The target is a xylose isomerase-like TIM barrel domain-containing protein from Lachnospiraceae.

Target sequence: MGITICIENLYDSVGGHLVEGPCCNARKASERMDQFNERYRAEVLGFCFDTGHANIAGIDFERFITTLGSRLKVLHIHDNDGVSDLHQIPFTFTKTRENLSSTDWDGFVRGLKKIRFDGVLSFETAPVLTAFPEEMKEQVLRFIAEIGEYFCGY

Starting minibinder sequence: MSENAPILVNLSHGNILANAFRDKKGASLIFEFDLEKEELKVLYAVGFDEKSRKRALSVIRNDLIEFLKKRGKSESEIKEIVDDVLDELKKVI

This is the structural model for those sequences.
Amino acid sequence: MGITICIENLYDSVGGHLVEGPCCNARKASERMDQFNERYRAEVLGFCFDTGHANIAGIDFERFITTLGSRLKVLHIHDNDGVSDLHQIPFTFTKTRENLSSTDWDGFVRGLKKIRFDGVLSFETAPVLTAFPEEMKEQVLRFIAEIGEYFCGY
Amino acid sequence: MSENAPILVNLSHGNILANAFRDKKGASLIFEFDLEKEELKVLYAVGFDEKSRKRALSVIRNDLIEFLKKRGKSESEIKEIVDDVLDELKKVI
Repeated sequence: MGITICIENLYDSVGGHLVEGPCCNARKASERMDQFNERYRAEVLGFCFDTGHANIAGIDFERFITTLGSRLKVLHIHDNDGVSDLHQIPFTFTKTRENLSSTDWDGFVRGLKKIRFDGVLSFETAPVLTAFPEEMKEQVLRFIAEIGEYFCGY
Repeated sequence: MSENAPILVNLSHGNILANAFRDKKGASLIFEFDLEKEELKVLYAVGFDEKSRKRALSVIRNDLIEFLKKRGKSESEIKEIVDDVLDELKKVI
């Protein structure tokens, strides 16, 4: 099989507040993927880890990634303040205010190294595309790719 | 990390797909696809060998398919557009 279908950790909305959604328990997701893939004797299902949804759900990046192991096939990478689904460039949210949670990019990198991640790093930072002047678009795309290199230890 | 483990910057807004591909071997591609005009603009393409090319085309195909599905294209439209875009990319990588 040349293509694996991925399930993804999501968020839900309750009373206008973003909260944990489906597939936010790495152990349970891994067990169900293993059962499904064993039944079909192939890697039909894999996992896509979304860092922004994980922030909203309060997920520990390193533990989640480590638990998924080789089941982790795709990363959807973006940053936010832990409250809103902002889709910003990594490192743009730091603990600069008392109540603002800082994204654990160090844990992210440690997790990826532990599992020797060899899948796709896919950045979902579309608002950035319209935030910069058109003439800077190539530099912006190049810079985001360089963040990916940092995450992979290139 | 595998020599061909890819980094993909996959940004979409409206009918625009902006994409960057990079791997550890130094292959790099930056392109923009305008679905409304059906125009591909390659901004940067260097460093591709056979393995990097094959991997890049594979991941970009998947991105294009998802991008087009979200915009309501039929399977036949998707196949035609994807094949055309990939054929153009093959000329530069």

None of these binders was made or tested in the laboratory, so every structure and binding effect described here is a prediction.

## Step 1: Pro6Lys

Pro6Lys, in the binder's first strand, was expected to make little difference, and the starting design was kept. Proline had rested against target Val120 and formed a backbone hydrogen bond with target Leu121. Lysine preserved both and added a backbone bond to target Gly119. Unlike proline, it has an amide hydrogen to donate, but the extra pairing brought no clear benefit.

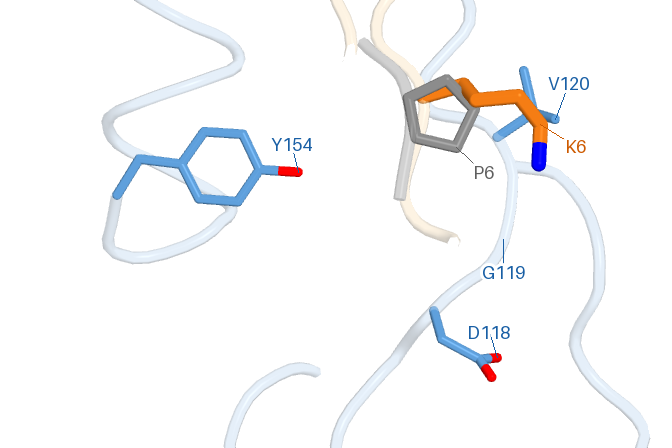
Pro6Lys near target Gly119 and Val120, with the old side chain in gray, the new one in orange and target residues in blue. In every panel, a dashed line is a polar contact in that particular model; only those that persist from model to model count as bonds in the text.

## Step 2: Leu11Gln

The predicted effect of Leu11Gln was neutral, and leucine stayed. This first-strand position lay against target Thr125, Ala126, Leu129 and Leu141. Glutamine reached the same residues and hydrogen-bonded to Thr125, which may have offset the cost of placing a polar group beside leucines. Nearby, binder Ile7 gained contact with target Phe123, while binder Leu8 lost touch with target Val120.

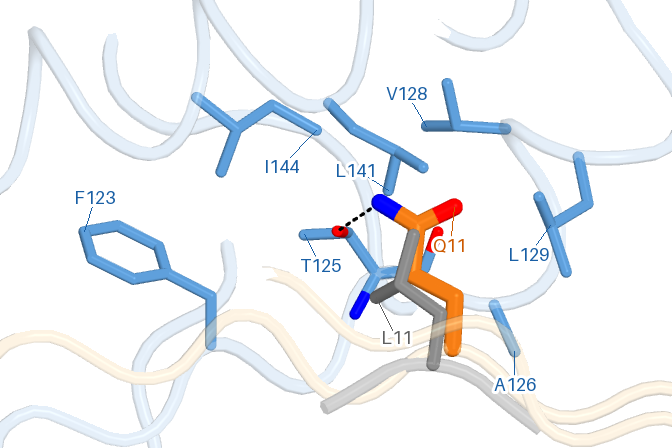
Leu11Gln among target Thr125, Ala126, Leu129 and Leu141.

## Step 3: Val9Thr

Val9Thr was expected to hurt binding and was dropped. Valine, also in the first strand, had sat in a hydrophobic patch formed by target Phe123, Leu141, Ile144 and Ala145. With threonine, the complex could not be modelled reliably. The two side chains are similar in shape, so the likely problem was a hydroxyl group in nonpolar surroundings.

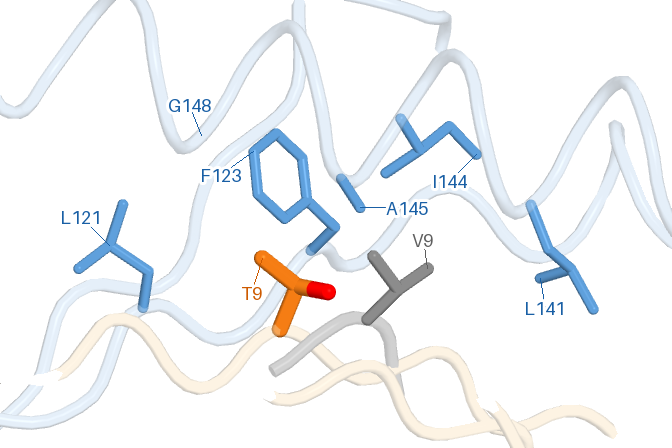
Val9Thr with target Phe123, Leu141, Ile144 and Ala145.

## Step 4: Arg22Tyr

Arg22Tyr was computed to be unfavorable, so arginine remained. From the binder's second strand, it had formed a salt bridge with Glu149 on a target helix, despite lying close to the like-charged target Arg142. The tyrosine variant had no dependable binding arrangement. Losing the salt bridge plausibly cost more than was saved by removing the repulsion.

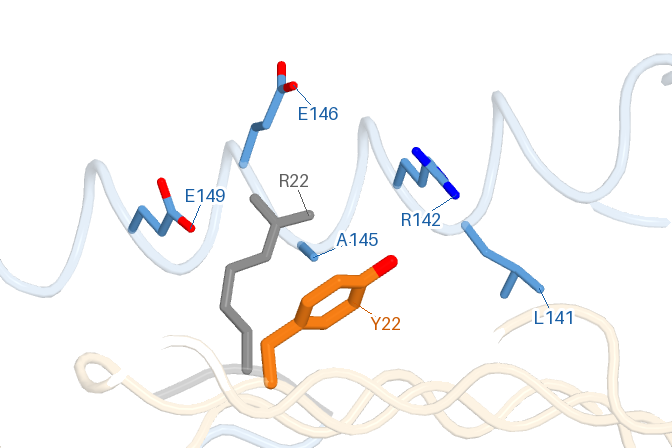
Arg22Tyr near target Arg142, Ala145 and Glu149.

## Step 5: Met1Leu

Met1Leu was expected neither to help nor to hurt, and it was not adopted. In the binder's N-terminal loop, methionine had touched target Phe117 and Cys152. Leucine also reached target Leu112 and Phe151, and binder Ser2 gained a backbone hydrogen bond with target Phe117. Either hydrophobic side chain appeared to suit this patch.

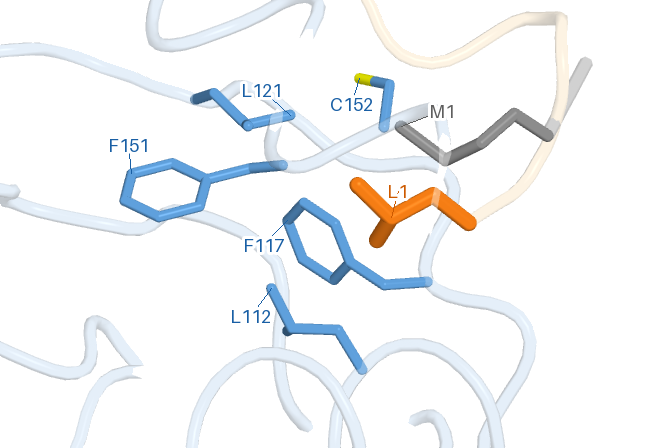
Met1Leu beside target Leu112, Phe117, Phe151 and Cys152, with the old binder laid onto the new pose.

## Step 6: Val46Ser

Val46Ser was expected to enhance affinity, and this variant became the best design so far. Neither valine nor serine at this position in the binder's fourth strand made lasting contact with the target. Binder Ile7 gained contact with target Phe123, but that had also happened in the neutral steps 2 and 5. The contacts therefore did not explain the gain.

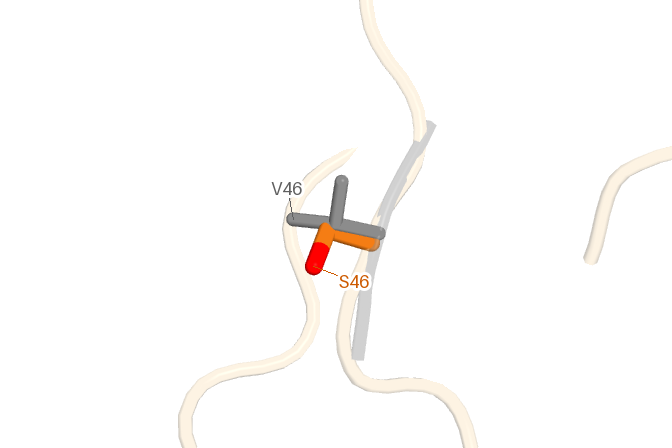
Val46Ser, with no target residue close enough to be drawn.

## Step 7: Ile7Leu and Glu32Arg

Together, Ile7Leu and Glu32Arg were computed to be strongly unfavorable, and both were discarded. Isoleucine had extended from the first strand across target Phe123, Ala145, Gly148, Glu149, Cys152 and Tyr154. Glutamate, in the third strand, had formed a salt bridge with target Lys137. No reliable complex emerged for the variant. Leucine's different branching may have disturbed the packing, and arginine would be expected to repel Lys137, but this step could not separate the two.

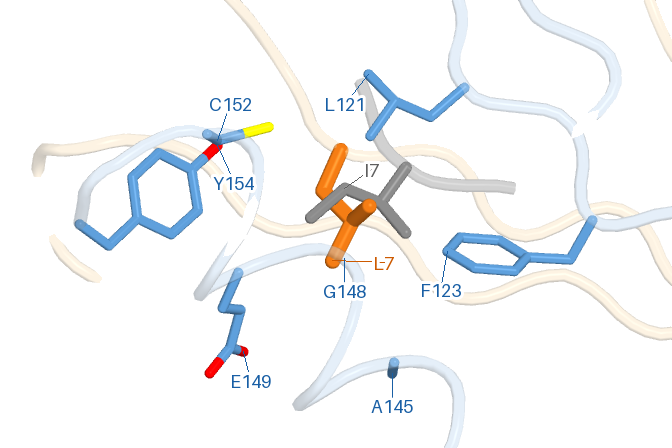
Ile7Leu with target Phe123, Ala145, Gly148, Glu149, Cys152 and Tyr154.

## Step 8: Val9Ile

For Val9Ile, the predicted effect was negative, and valine was retained. Isoleucine met the same target residues, Phe123, Leu141, Ile144 and Ala145, and binder Asn10 even gained a backbone hydrogen bond with target Phe123. Nothing in these contacts accounted for the setback. Taken with the threonine result, it suggested a site that prefers a nonpolar side chain and has little room for an extra carbon.

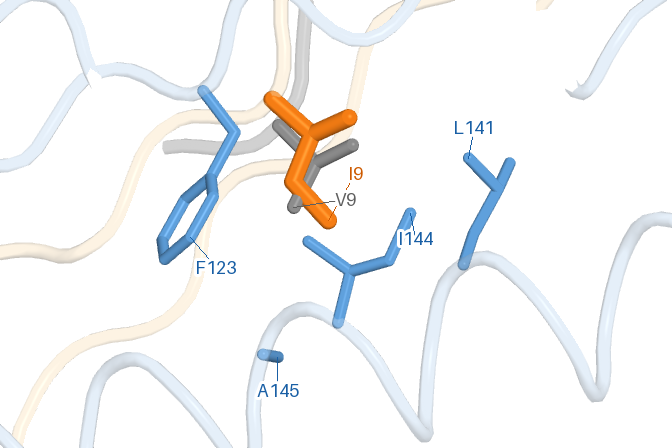
Val9Ile against target Phe123, Leu141, Ile144 and Ala145.

## Step 9: Leu11Ile and Arg22Ile

The combination of Leu11Ile and Arg22Ile was expected to reduce affinity and was not carried forward. Binder Ile11 still touched target Ala126 and Leu129 but no longer reached Thr125 or Leu141. Binder Ile22 leaned on target Ala145 and could not form the salt bridge with Glu149.

The start of the first strand also loosened: binder Pro6 lost its contacts with target Val120 and Leu121, and binder Ile7 drew away from target Phe123. Either replacement could have been responsible, although the result agreed with step 4 in favoring arginine at position 22.

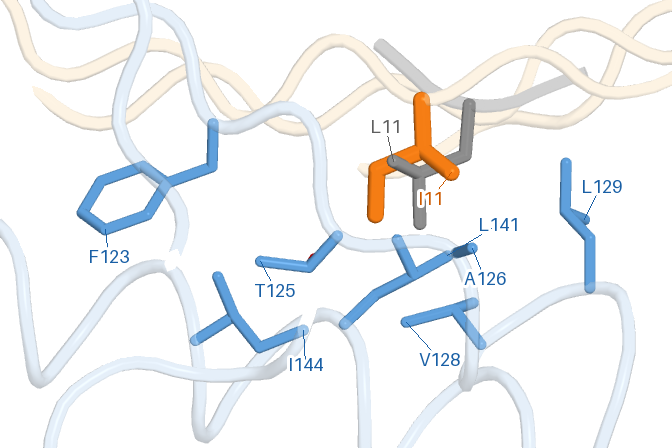
Leu11Ile near target Thr125, Ala126, Leu129 and Leu141.

## Step 10: Glu32Lys

Glu32Lys was expected to hurt binding severely, leaving the best design so far unchanged. Glutamate had paired with target Lys137 while lying near target Glu134, and with lysine the binder could not be placed with any certainty. Although a positive charge might have suited Glu134, the pairing with Lys137 appeared to matter more. The same charge reversal could have been enough to explain step 7, which left the effect of Ile7Leu unknown.

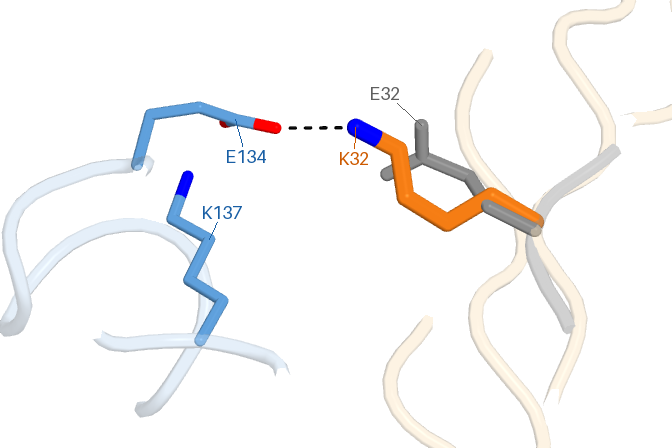
Glu32Lys near target Glu134 and Lys137.

## Step 11: Leu43Asp and Arg55His

Leu43Asp with Arg55His had a negative predicted effect, and neither was kept. Leucine, in the fourth strand, had rested on target Glu138. Aspartate stayed in contact but brought two negative charges together, and binder Glu32 lost its salt bridge with target Lys137. In the binder's first helix, arginine had only grazed target Asp118, Gly119 and Val120, and histidine made no persistent contact. Repulsion at position 43 was a plausible cause, but neither replacement was tried alone.

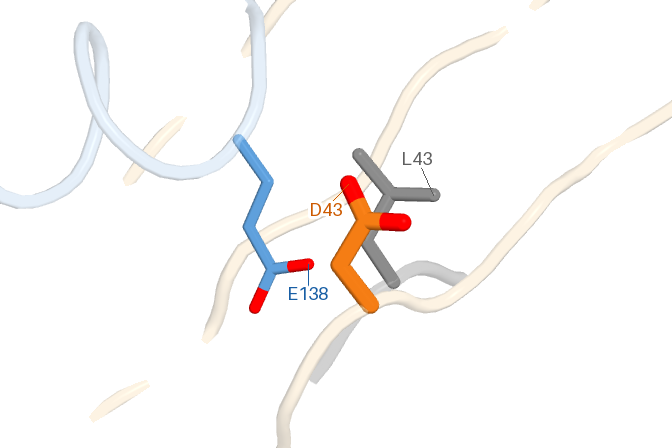
Leu43Asp next to target Glu138.

## Step 12: Tyr44Asp

Tyr44Asp was computed to leave affinity about the same, so tyrosine stayed for the next step. From the fourth strand, it had made only glancing contact with target Glu138 and Arg142. Aspartate formed a salt bridge with Arg142. The charges matched, but surface ion pairs compete with water, which may be why this one added little.

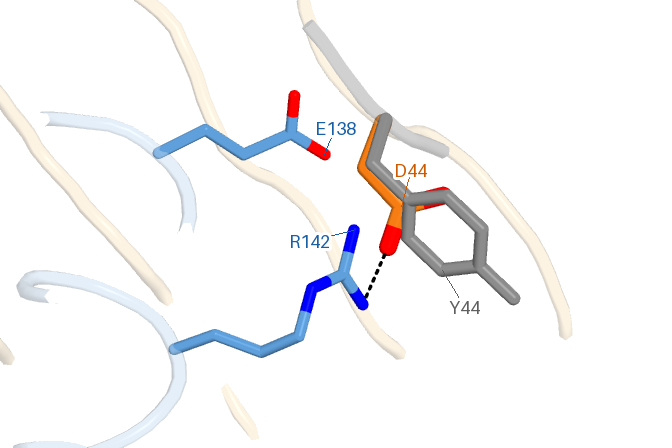
Tyr44Asp near target Glu138 and Arg142.

## Step 13: Ile30Lys

Ile30Lys was expected to reduce affinity sharply and was rejected. Isoleucine, in the third strand, had lain against target Leu141 and Arg142. The lysine variant yielded no trustworthy model of the complex. It probably suffered both from losing hydrophobic cover for Leu141 and from bringing a positive charge close to Arg142.

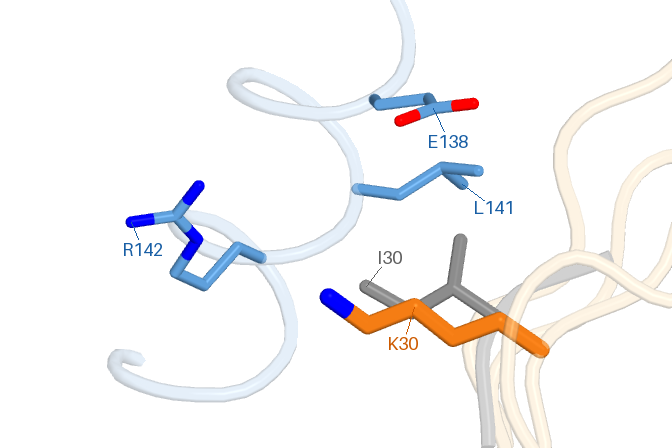
Ile30Lys with target Glu138, Leu141 and Arg142.

## Step 14: Pro6Lys and Tyr44Asp

Made together, Pro6Lys and Tyr44Asp were computed to be favorable, and they joined Val46Ser in the best design so far. Binder Lys6 formed backbone hydrogen bonds with target Gly119 and Leu121, while binder Asp44 lay against target Arg142 and formed a salt bridge with it. Position 6 no longer touched target Val120, and binder Ile7 lost contact with target Phe123.

Each replacement had been neutral alone, although Pro6Lys had been tried only before Val46Ser was present. Small benefits may have added up, and neither could be given sole credit.

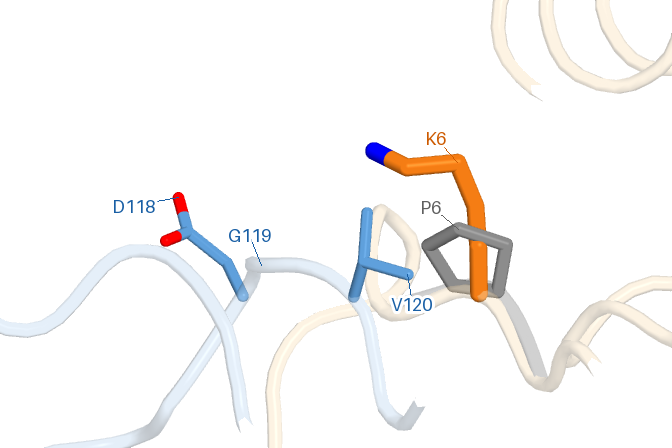
Pro6Lys alongside target Asp118, Gly119 and Val120.

## Step 15: Lys24Ser

Lys24Ser was expected to help greatly, and it was added to the best design so far. Both lysine and serine, in the loop after the binder's second strand, touched target Tyr154. Elsewhere, binder Leu11 gained contact with target Leu141. A shorter, uncharged side chain may have let the loop sit more comfortably, but the contacts offered little explanation for so large a change.

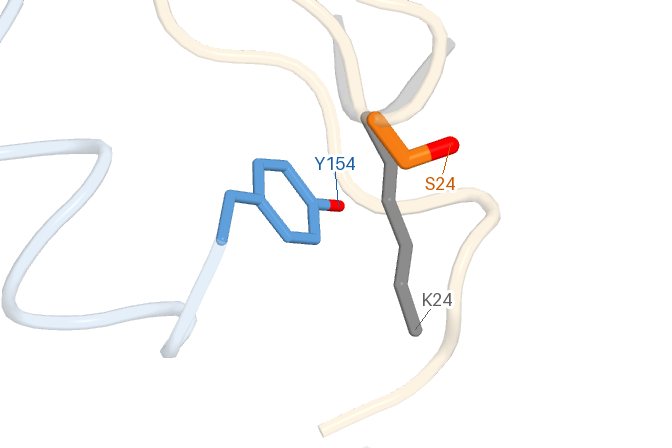
Lys24Ser beside target Tyr154.

## The resulting design

The best design overall carried Pro6Lys, Lys24Ser, Tyr44Asp and Val46Ser. It was predicted to bind far better than the starting design, with a confidently modelled interface.

Final sequence: MSENAKILVNLSHGNILANAFRDSKGASLIFEFDLEKEELKVLDASGFDEKSRKRALSVIRNDLIEFLKKRGKSESEIKEIVDDVLDELKKVI

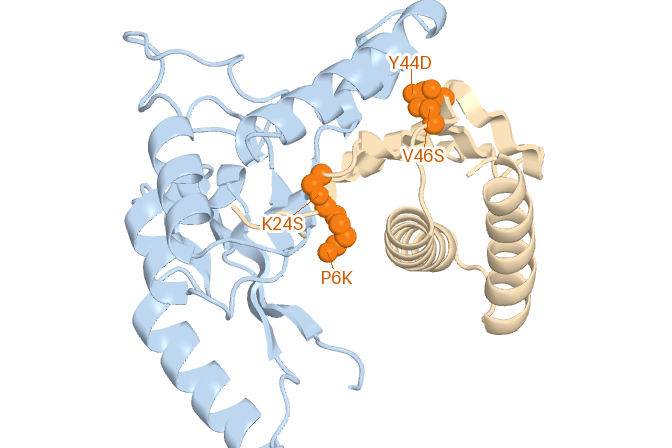
The whole final complex, with the target in pale blue, the binder in pale orange and the side chains that differ from the start as orange spheres.

## What this target wants from a binder

The predictions favored a binder strand that paired its backbone with target Gly119, Leu121 and Phe123 and laid hydrophobic side chains against the adjoining helical surface. Binder position 9 did best with valine, ahead of both polar threonine and larger isoleucine. Binder Ile7 covered the stretch around target Ala145 and Cys152, and binder Ile30 covered target Leu141. Other positions were more forgiving, with leucine or glutamine accepted at 11 and methionine or leucine at 1.

Around this core, the models favored complementary charges: binder Glu32 opposite target Lys137, binder Arg22 opposite target Glu149 and, in combination with Lys6, binder Asp44 opposite target Arg142. They also preferred serine at binder positions 24 and 46, for reasons that remained unclear.

The clearest things to avoid, by these predictions, were a positive charge at binder position 30 or 32 and the loss of Arg22. An acidic side chain at binder position 43, facing target Glu138, was also suspect, though it was never tried alone.